Target, an HMA domain-containing protein from Flavobacterium (possibly one domain of a longer chain): MKQTNPQILVFKTDITELCSNCEVAKKLNTHPLINEWSIDTEDKDNILRIVTTNIVPQQIIQLVTESGHYCSEL

Starting binder, a nanobody (VHH) of 122 residues: QVQLQESGGGLVQAGGSLRLSCAASGSTSGIYRMGWYRQAPGKEREFVATIHNSGSTLYADSVKGRFTISRDNAKNTVYLQMNSLKPEDTAVYYCAVFRLASESEFRSTSYWGQGTQVTVSS

Here is the predicted structure of the unmutated complex.
């Protein structure tokens, strides 16, 4: 039985508030290759954690920066 | 948690059709997206189709025009109608659902079916 290992990507952001209608949340929720996400706003770096099927980090960076937020890979 | 029950896979000749179903039960409040993914022998799992709770759909380029994703909200069930099947569509197809625990918690999770085999013979 072959298993696909999930990729976990971690980013520093400036996202301190999130709502279900925010552009960032809409993009994270609709992207077909983003399986899970979380943002730890208690961390000074507002850490975005992404579990993905197969995506390169730049696609996440582009998604978040197009939403008006800073994003860099950790 | 969320339990998924898949059905509809099997063996079909090229050019034929199959309809996959996946029923979600359990803690289904907060499901915002449901979809289908596939994995052929020796390949990575790939996206096939997804449907958002808004009704918006997305398809992989390789299946556009041949596959249709739909859902029945009353039954928490997602369907994949697969027409004009080709041998390259042969794969294990996985149902997935994506759920928010709460908007205020900044977290989503995914649940995956066991997979159903689709085999398209020439």
């Amino acid at each position: 039985m072959k298993q696909t290992n999930p990729q976990i990507l971690v980013f520093k952001t400036d996202i301190t508030e999130l709502c279900s209608n925010c552009e960032v949340a809409k993009k994270l929720n609709t992207h077909p290759l983003i399986n899970e996400w979380s943002i730890d706003t208690e961390d000074k770096d507002n850490i975005l954690r992404i579990v993905t099927t197969n995506i390169v980090p730049q696609q996440i960076i582009q998604l978040v920066t197009e939403s008006g937020h800073y994003c860099s890979e950790l | 948690q969320v339990q998924l029950q898949e059905s509809g896979g099997g063996l079909v000749q090229a050019g034929g059709s199959l309809r996959l179903s996946c029923a979600a039960s359990g803690s289904t409040s907060g499901i915002y997206r449901m979809g289908w993914y596939r994995q052929a022998p020796g390949k990575e799992r790939e996206f096939v189709a997804t449907i958002h709770n808004s009704g918006s759909t997305l398809y992989a380029d390789s299946v556009k025009g041949r596959f249709t994703i739909s859902r029945d909200n009353a039954k928490n069930t997602v369907y994949l109608q697969m027409n004009s099947l080709k041998p390259e569509d042969t794969a294990v197809y996985y149902c997935a659902v994506f759920r928010l625990a709460s908007e205020s918690e900044f977290r989503s999770t995914s649940y995956w079916g066991q997979g159903t085999q689709v085999t398209v013979s020439s």

Residues were numbered sequentially along each chain, so nanobody positions do not follow an antibody numbering scheme. The structures and the binding outcomes alike were computed from predicted interfaces, and nothing here has been measured.

HMA domains are small folds, many of which bind metal ions through a pair of cysteines. The site on this one ran from the end of a helix (Leu28, Asn29, Thr30) through a loop (His31 to Ile34) into a strand (Asn35 to Ile39), with a second loop around Glu17 and Leu18 alongside.

In the starting model, the binder's CDR3 covered the strand. Phe98 lay against Asn35, Phe106 against Glu17, Leu18, Ile39 and Thr41, and Ser108 bonded with Trp37. In CDR1, Arg33 reached the backbone of Asn29, His31 and Ile34, while Tyr32 covered Asn29. CDR2 added His52 on Thr30 and Leu58 on Pro32. This starting design was the first baseline.

## Trial 1: F106Y

The F106Y variant, altered in CDR3, was predicted to show binding on par with the baseline. Phe106 of the binder had packed against Glu17, Leu18, Ile39 and Thr41, and its backbone was paired with that of Ile39. Tyr106 kept the backbone pairing and all of the packing except that on Ile39. The two side chains share an aromatic ring of similar size, which probably explains the near-tie. The baseline stayed as it was.

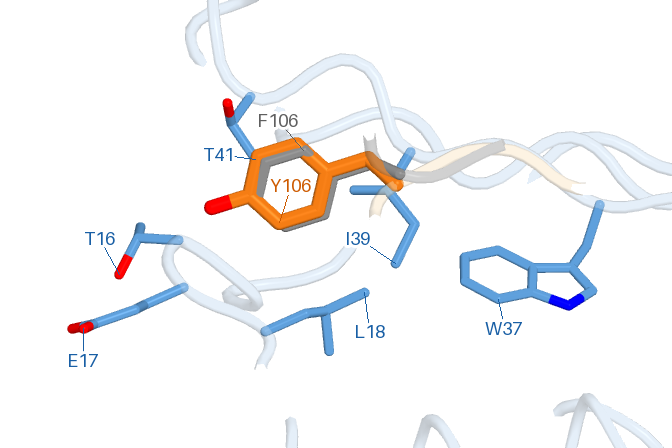
F106Y, with the old side chain in gray, the new one in orange and target residues including Glu17, Leu18 and Ile39 in blue. Throughout, dashed lines are the polar contacts of just the one model drawn; the text goes by what most predictions agree on, which may be fewer bonds.

## Trial 2: F98K

The F98K variant, also altered in CDR3, was predicted to lose a great deal of affinity for the target. Phe98 had packed against Asn35 at the start of the target's strand. With lysine there, the model could not settle on a placement, so there were no new contacts to compare. A likely reason is that a charged, flexible chain is a poor substitute for a hydrophobic ring at this spot. The mutation was dropped.

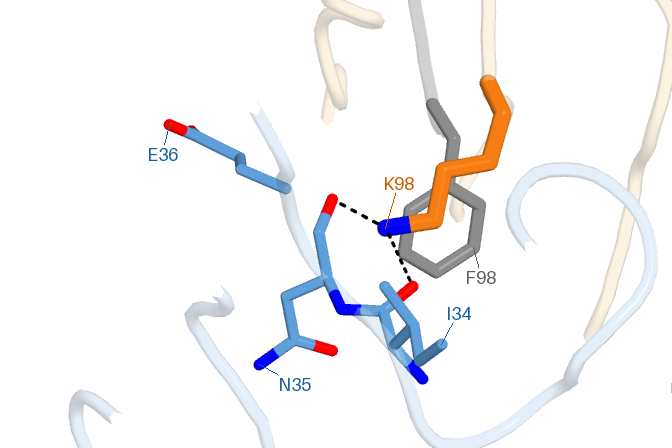
F98K beside Ile34, Asn35 and Glu36 of the target.

## Trial 3: H52T, A101P, S104D

As a result of H52T in CDR2 with A101P and S104D in CDR3, predicted affinity toward the target was lost. Of the three original residues, only His52 had a steady contact, packing against Thr30. Ala101 and Ser104 had none. The variant gave no reliable pose. Threonine is smaller than histidine and may have covered Thr30 less well, but the three mutations came together and the loss cannot be assigned to any one. None was kept.

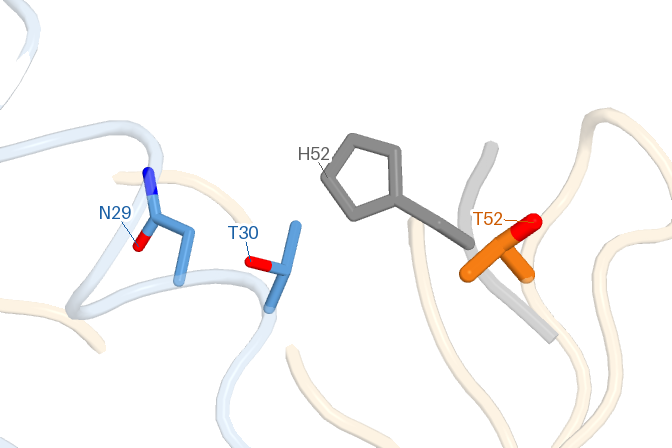
H52T beside Asn29 and Thr30 of the target.

## Trial 4: H52L, L100N, E105P, F106Y

Predicted affinity for the variant carrying H52L in CDR2 and L100N, E105P and F106Y in CDR3 went up. Leu52 packed against Thr30 as His52 had, and Asn100 made the same slight contact with Asn29 and Trp37 as Leu100. Pro105 now grazed Trp37, where Glu105 had touched nothing steadily. Tyr106 held all the packing of Phe106, and its side chain added a hydrogen bond to the backbone of Leu18. Elsewhere, Tyr32 gained a hydrogen bond to Asn29 and Arg33 packed against Pro32.

F106Y alone had made no clear difference, so the gain probably depended on the other mutations, though which of them mattered is unknown. All four were carried forward into a new baseline.

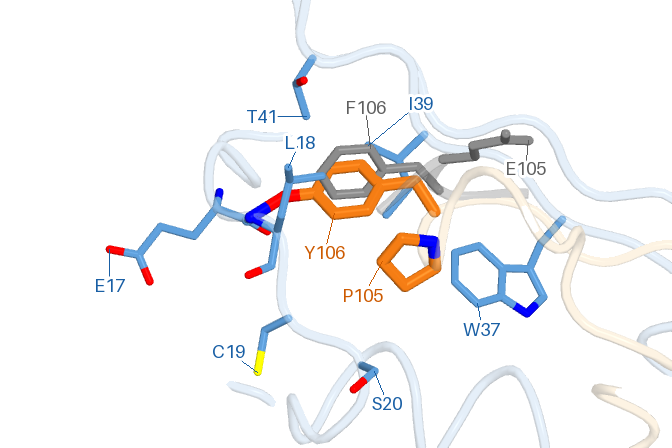
F106Y and E105P beside target residues including Glu17, Leu18, Trp37 and Ile39.

## Trial 5: Y32W, T50S, Y106H

In this model, Y32W in CDR1, T50S in CDR2 and Y106H in CDR3 together appeared to leave the binder much worse at binding the target. Tyr32 had packed against Asn29 and hydrogen-bonded to it, Thr50 had only grazed Pro32, and Tyr106 had filled the area around Glu17, Leu18, Ile39 and Thr41. No dependable pose came out for the variant. Histidine is smaller and more polar than tyrosine, which may have suited position 106 poorly, but the trial does not separate the three. The baseline was unchanged.

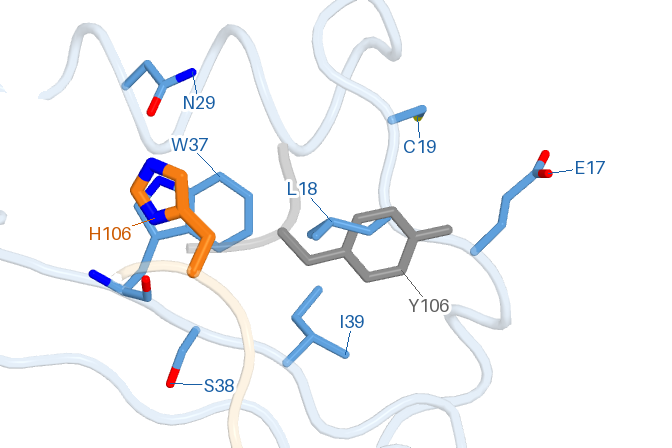
Y106H beside target residues including Glu17, Leu18, Trp37 and Ile39.

## Trial 6: L52R, F98N, Y106E

The variant with L52R in CDR2 and F98N and Y106E in CDR3 was predicted to show far weaker binding than the baseline. Three packing residues were replaced at once: Leu52 on Thr30, Phe98 on Asn35, and Tyr106 on Glu17, Leu18, Ile39 and Thr41. The model again found no trustworthy placement. One plausible problem is that Glu106 would bring a negative charge close to the target's own Glu17. The shares of the other two mutations remain unknown, and none was adopted.

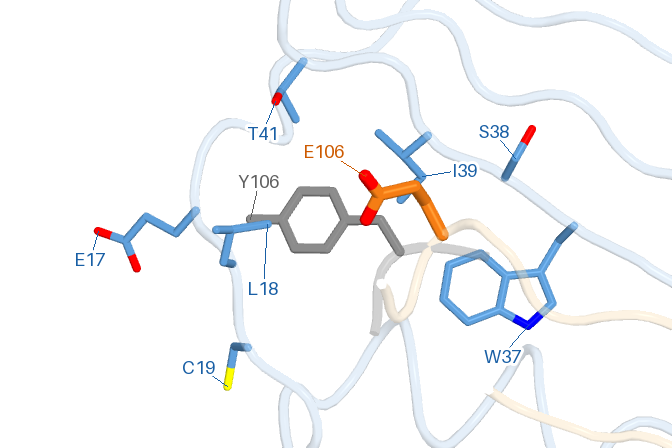
Y106E, laid onto the earlier design's pose, beside target residues including Glu17, Leu18 and Ile39.

## Trial 7: L52I, F98Y, S108D

The variant with L52I in CDR2 and F98Y and S108D in CDR3 was predicted to lose much of its affinity for the target. Leu52 had packed against Thr30 and Phe98 against Asn35. Ser108 had been the busiest of the three: its backbone paired with that of Trp37, and its side chain hydrogen-bonded to both the backbone and the side chain of the same residue. The new pose was too uncertain to read. Aspartate's charge may have been unwelcome in place of a small neutral serine, though the combination leaves this open. The baseline stood.

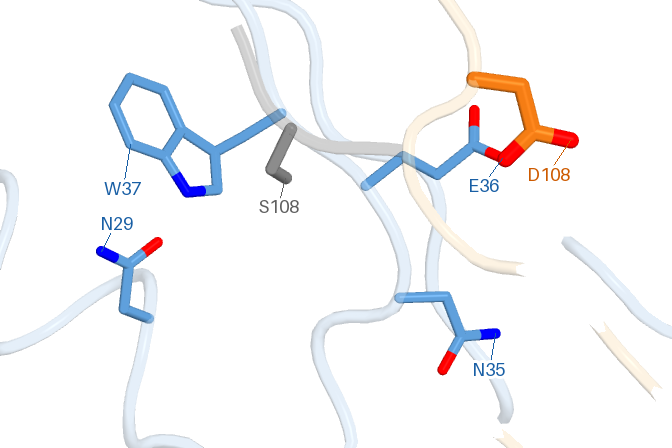
S108D, laid onto the earlier design's pose, beside Asn29, Asn35, Glu36 and Trp37 of the target.

## Trial 8: Y106F

As a result of Y106F in CDR3, predicted affinity toward the target was neither gained nor lost. This restored the starting residue within the improved baseline. Phe106 gave up the side-chain hydrogen bond to the backbone of Leu18 and the packing on Ile39, but kept its hold on Glu17, Leu18 and Thr41 and the backbone pairing with Ile39. As in the first trial, the shared aromatic ring seems to count for more than the hydroxyl. Tyr106 stayed in the baseline.

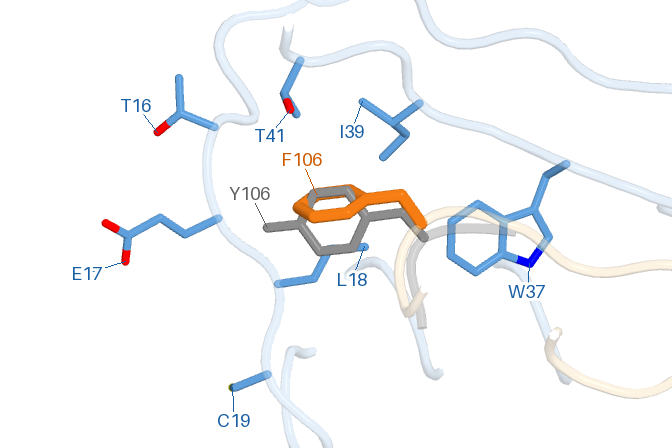
Y106F beside target residues including Glu17, Leu18, Ile39 and Thr41.

## Trial 9: F98P

Predicted affinity for the F98P variant, changed in CDR3, went down sharply. Phe98 had packed against Asn35, and with proline in its place no credible pose emerged. Proline is hydrophobic, but it is smaller and stiffens the backbone, and either property could have disturbed the loop here. The mutation was discarded.

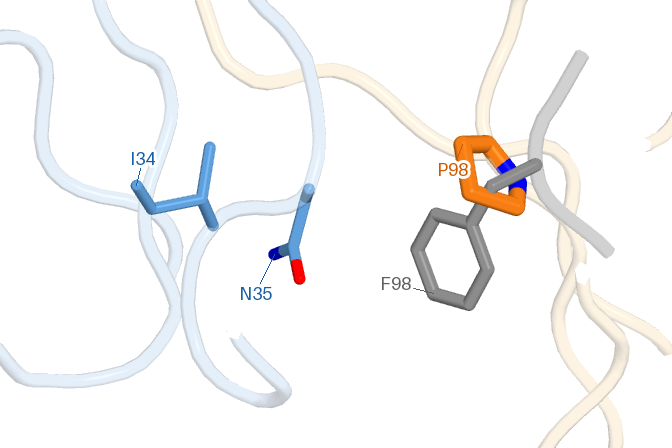
F98P, laid onto the earlier design's pose, beside Ile34 and Asn35 of the target.

## Trial 10: F98Y

In this model, F98Y in CDR3 appeared to leave the binder worse at binding the target, though not as drastically as lysine or proline had. The packing of Phe98 on Asn35 was again the contact at stake, and the variant's placement was too unsure to show what replaced it. Tyrosine differs from phenylalanine only by a hydroxyl, so the added polar group was probably the difficulty. Phe98 remained in the baseline.

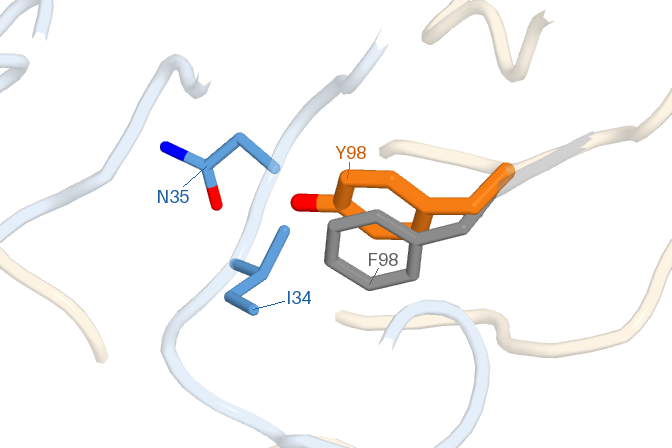
F98Y beside Ile34 and Asn35 of the target.

## Trial 11: F98L

The F98L variant, changed at the same CDR3 position, was predicted to show stronger binding than the baseline. Leu98 packed against Asn29 at the helix end instead of Asn35. Around it, Pro105 now packed against Leu18 and Cys19, and the side chain of Ser108 hydrogen-bonded to Asn29.

There were losses too: Tyr32's hydrogen bond to Asn29, a bond from Ser108's side chain to the backbone of Trp37, and one from Ser110's backbone to Glu36. Leucine stays hydrophobic while being less bulky than phenylalanine, which may have let the loop resettle. F98L joined the baseline.

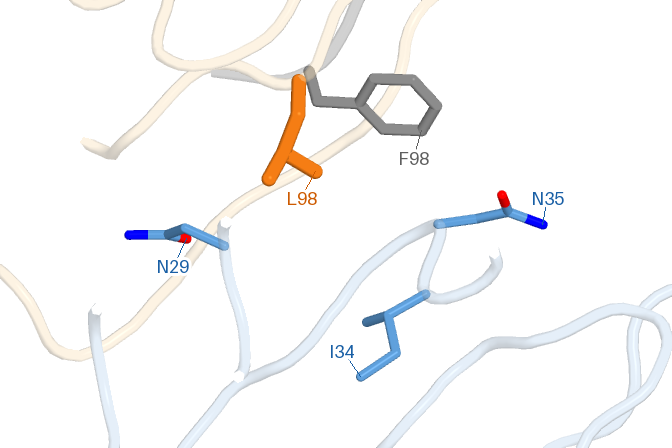
F98L beside Asn29, Ile34 and Asn35 of the target.

## Trial 12: Y32L

The Y32L variant, altered in CDR1, was predicted to lose affinity for the target. Leu32 still packed against Asn29, just as Tyr32 had. Farther off, Thr109 gained packing on Glu36, while Tyr106 lost its hydrogen bond to the backbone of Leu18. The contact at position 32 itself hardly changed, so the contacts only partly explain the drop. The loss of an aromatic ring with a polar group beside Asn29 may have contributed. Tyr32 was retained.

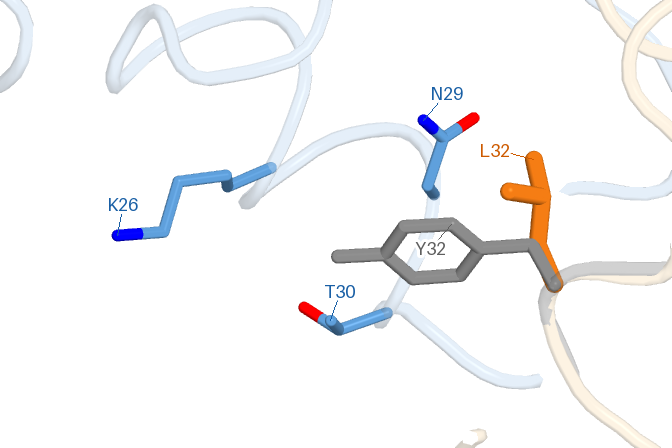
Y32L beside Lys26, Asn29 and Thr30 of the target.

## Trial 13: L98F, N100L, P105S, Y106F

As a result of L98F, N100L, P105S and Y106F, all in CDR3, predicted affinity toward the target was lost. Phe98 returned to Asn35, leaving Asn29. Leu100 made only slight contact with Asn29 and Trp37. Ser105 lost the packing of Pro105 on Leu18 and Cys19. Phe106 picked up Glu17, Trp37 and Ile39, but without the side-chain bond to Leu18's backbone.

Ser110 regained bonds to Glu36, yet Arg33 no longer packed against Pro32. Contacts were both won and lost, so they do not settle the matter. Serine's smaller, more polar side chain at position 105 is one possible factor among four. The baseline was kept.

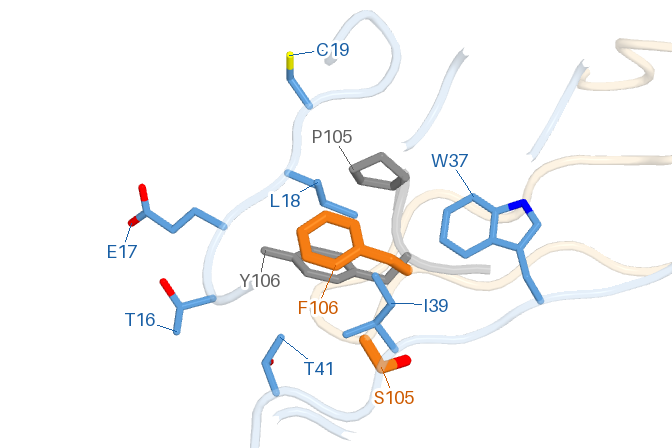
Y106F and P105S beside target residues including Glu17, Leu18, Cys19 and Trp37.

## Trial 14: Y106L

Predicted affinity for the Y106L variant, changed in CDR3, went down steeply. Tyr106 had packed against Leu18 and Thr41 and hydrogen-bonded to the backbone of Leu18. Leu106 packed against Glu17 and Ile39 instead, though its backbone still paired with Ile39. Phenylalanine had done as well as tyrosine here without the side-chain bond, so the missing aromatic ring is the likelier cause. Tyr106 stayed.

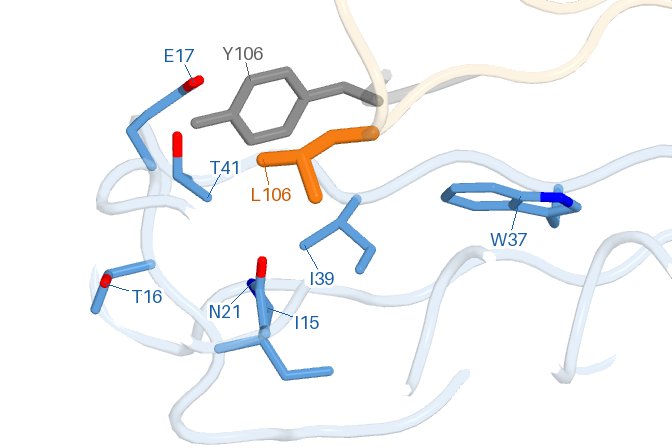
Y106L beside target residues including Glu17, Trp37, Ile39 and Thr41.

## Trial 15: R33W, N100Q, S108V

In this model, R33W in CDR1 with N100Q and S108V in CDR3 appeared to leave the binder far worse at binding the target. Arg33's side chain had hydrogen-bonded to the backbone of Asn29, His31 and Ile34, and Ser108's to Asn29 and Trp37. Asn100 had only skimmed Asn29. No firm pose was obtained. Valine's side chain cannot hydrogen-bond and tryptophan's has far less capacity to do so than arginine's, which fits the loss, but the three effects cannot be separated. None was kept.

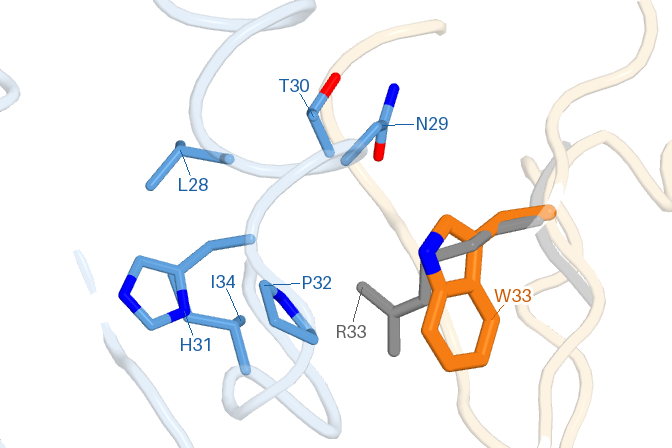
R33W, laid onto the earlier design's pose, beside target residues including Asn29, His31 and Ile34.

## Trial 16: N100L, A101P, T109R

The variant with N100L, A101P and T109R, all in CDR3, was predicted to show stronger binding than the baseline. Leu100, the residue present in the starting design, now packed properly against Asn29. Pro101 had no steady contact, like Ala101 before it, and Arg109 only skimmed Glu36. Elsewhere, Tyr32 reached Thr30, Arg45 packed against Thr53, and Ser108's side chain again bonded to the backbone of Trp37.

In exchange, Arg33 lost its packing on Pro32, Ser108 its bond to Asn29, and Ser110 its backbone pairing with Asn35. The extra hydrophobic cover from Leu100 may have helped, but the trial does not isolate it. All three mutations entered the baseline.

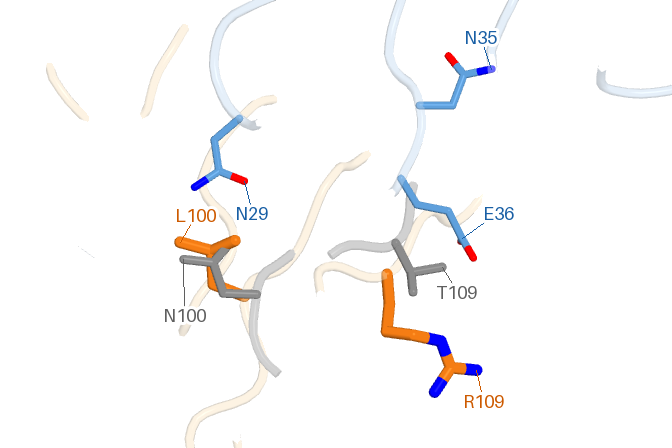
N100L and T109R beside Asn29, Asn35 and Glu36 of the target.

## Trial 17: R33E

The R33E variant, altered in CDR1, was predicted to lose affinity for the target by a wide margin. Arg33's side chain had held the backbone of Asn29, His31 and Ile34. With the charge reversed, the binder was modelled in a different pose, where Glu33 formed a salt bridge with the target's Arg49. Glutamate probably could not replace arginine's hydrogen bonds at the original site, and the new salt bridge did not make up for them in the prediction. Arg33 was kept.

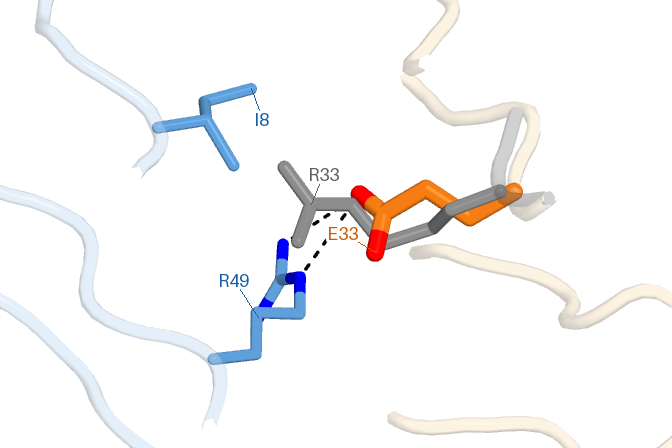
R33E in its new pose, with the old binder laid over it, beside Ile8 and Arg49 of the target.

## The best design

The last baseline, from trial 16, was the overall best. It differed from the start by H52L, F98L, A101P, E105P, F106Y and T109R, and was predicted to bind far better, with moderate confidence in its interface.

Final binder: QVQLQESGGGLVQAGGSLRLSCAASGSTSGIYRMGWYRQAPGKEREFVATILNSGSTLYADSVKGRFTISRDNAKNTVYLQMNSLKPEDTAVYYCAVLRLPSESPYRSRSYWGQGTQVTVSS

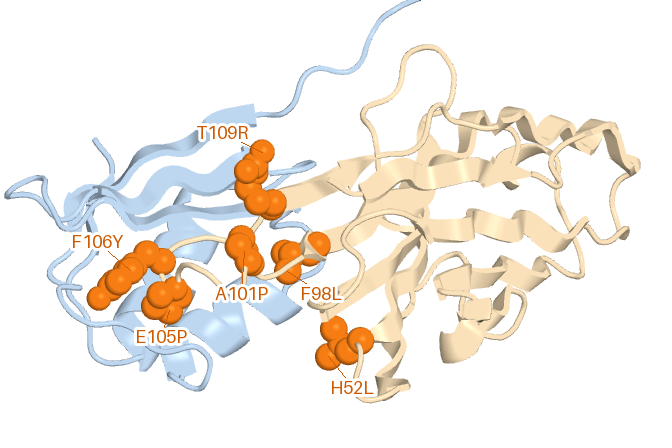
The whole final complex, with the target in pale blue, the binder in pale orange and the side chains that differ from the start as orange spheres.

## What this target wants from a binder

The predictions favored a CDR3 laid along the strand from Asn35 to Ile39, braced by CDR1 at the helix end. Position 106 wanted a large aromatic side chain against Leu18 and Thr41. Tyrosine and phenylalanine were nearly interchangeable, while leucine alone was much worse. Histidine and glutamate appeared only in losing combinations.

Position 98 wanted an uncharged hydrophobic side chain, with leucine favored over phenylalanine. Lysine, proline and, less severely, tyrosine are best avoided there. Position 33 wanted arginine, whose side chain held the backbone around Asn29 to Ile34, and reversing its charge was strongly disfavored. Tyrosine was favored over leucine at position 32.

Other lessons are looser because the mutations came in groups. Ser108, small and able to hydrogen-bond, is worth keeping beside Trp37, since both combinations that replaced it fared far worse. Leucine at 52 and proline at 105 each arrived in a winning group and made sensible contacts with Thr30 and with Leu18 and Cys19. Neither was tested alone. Position 100 gave mixed signals, with leucine and asparagine each appearing in a winning group, and the separate effects of A101P and T109R remain unknown.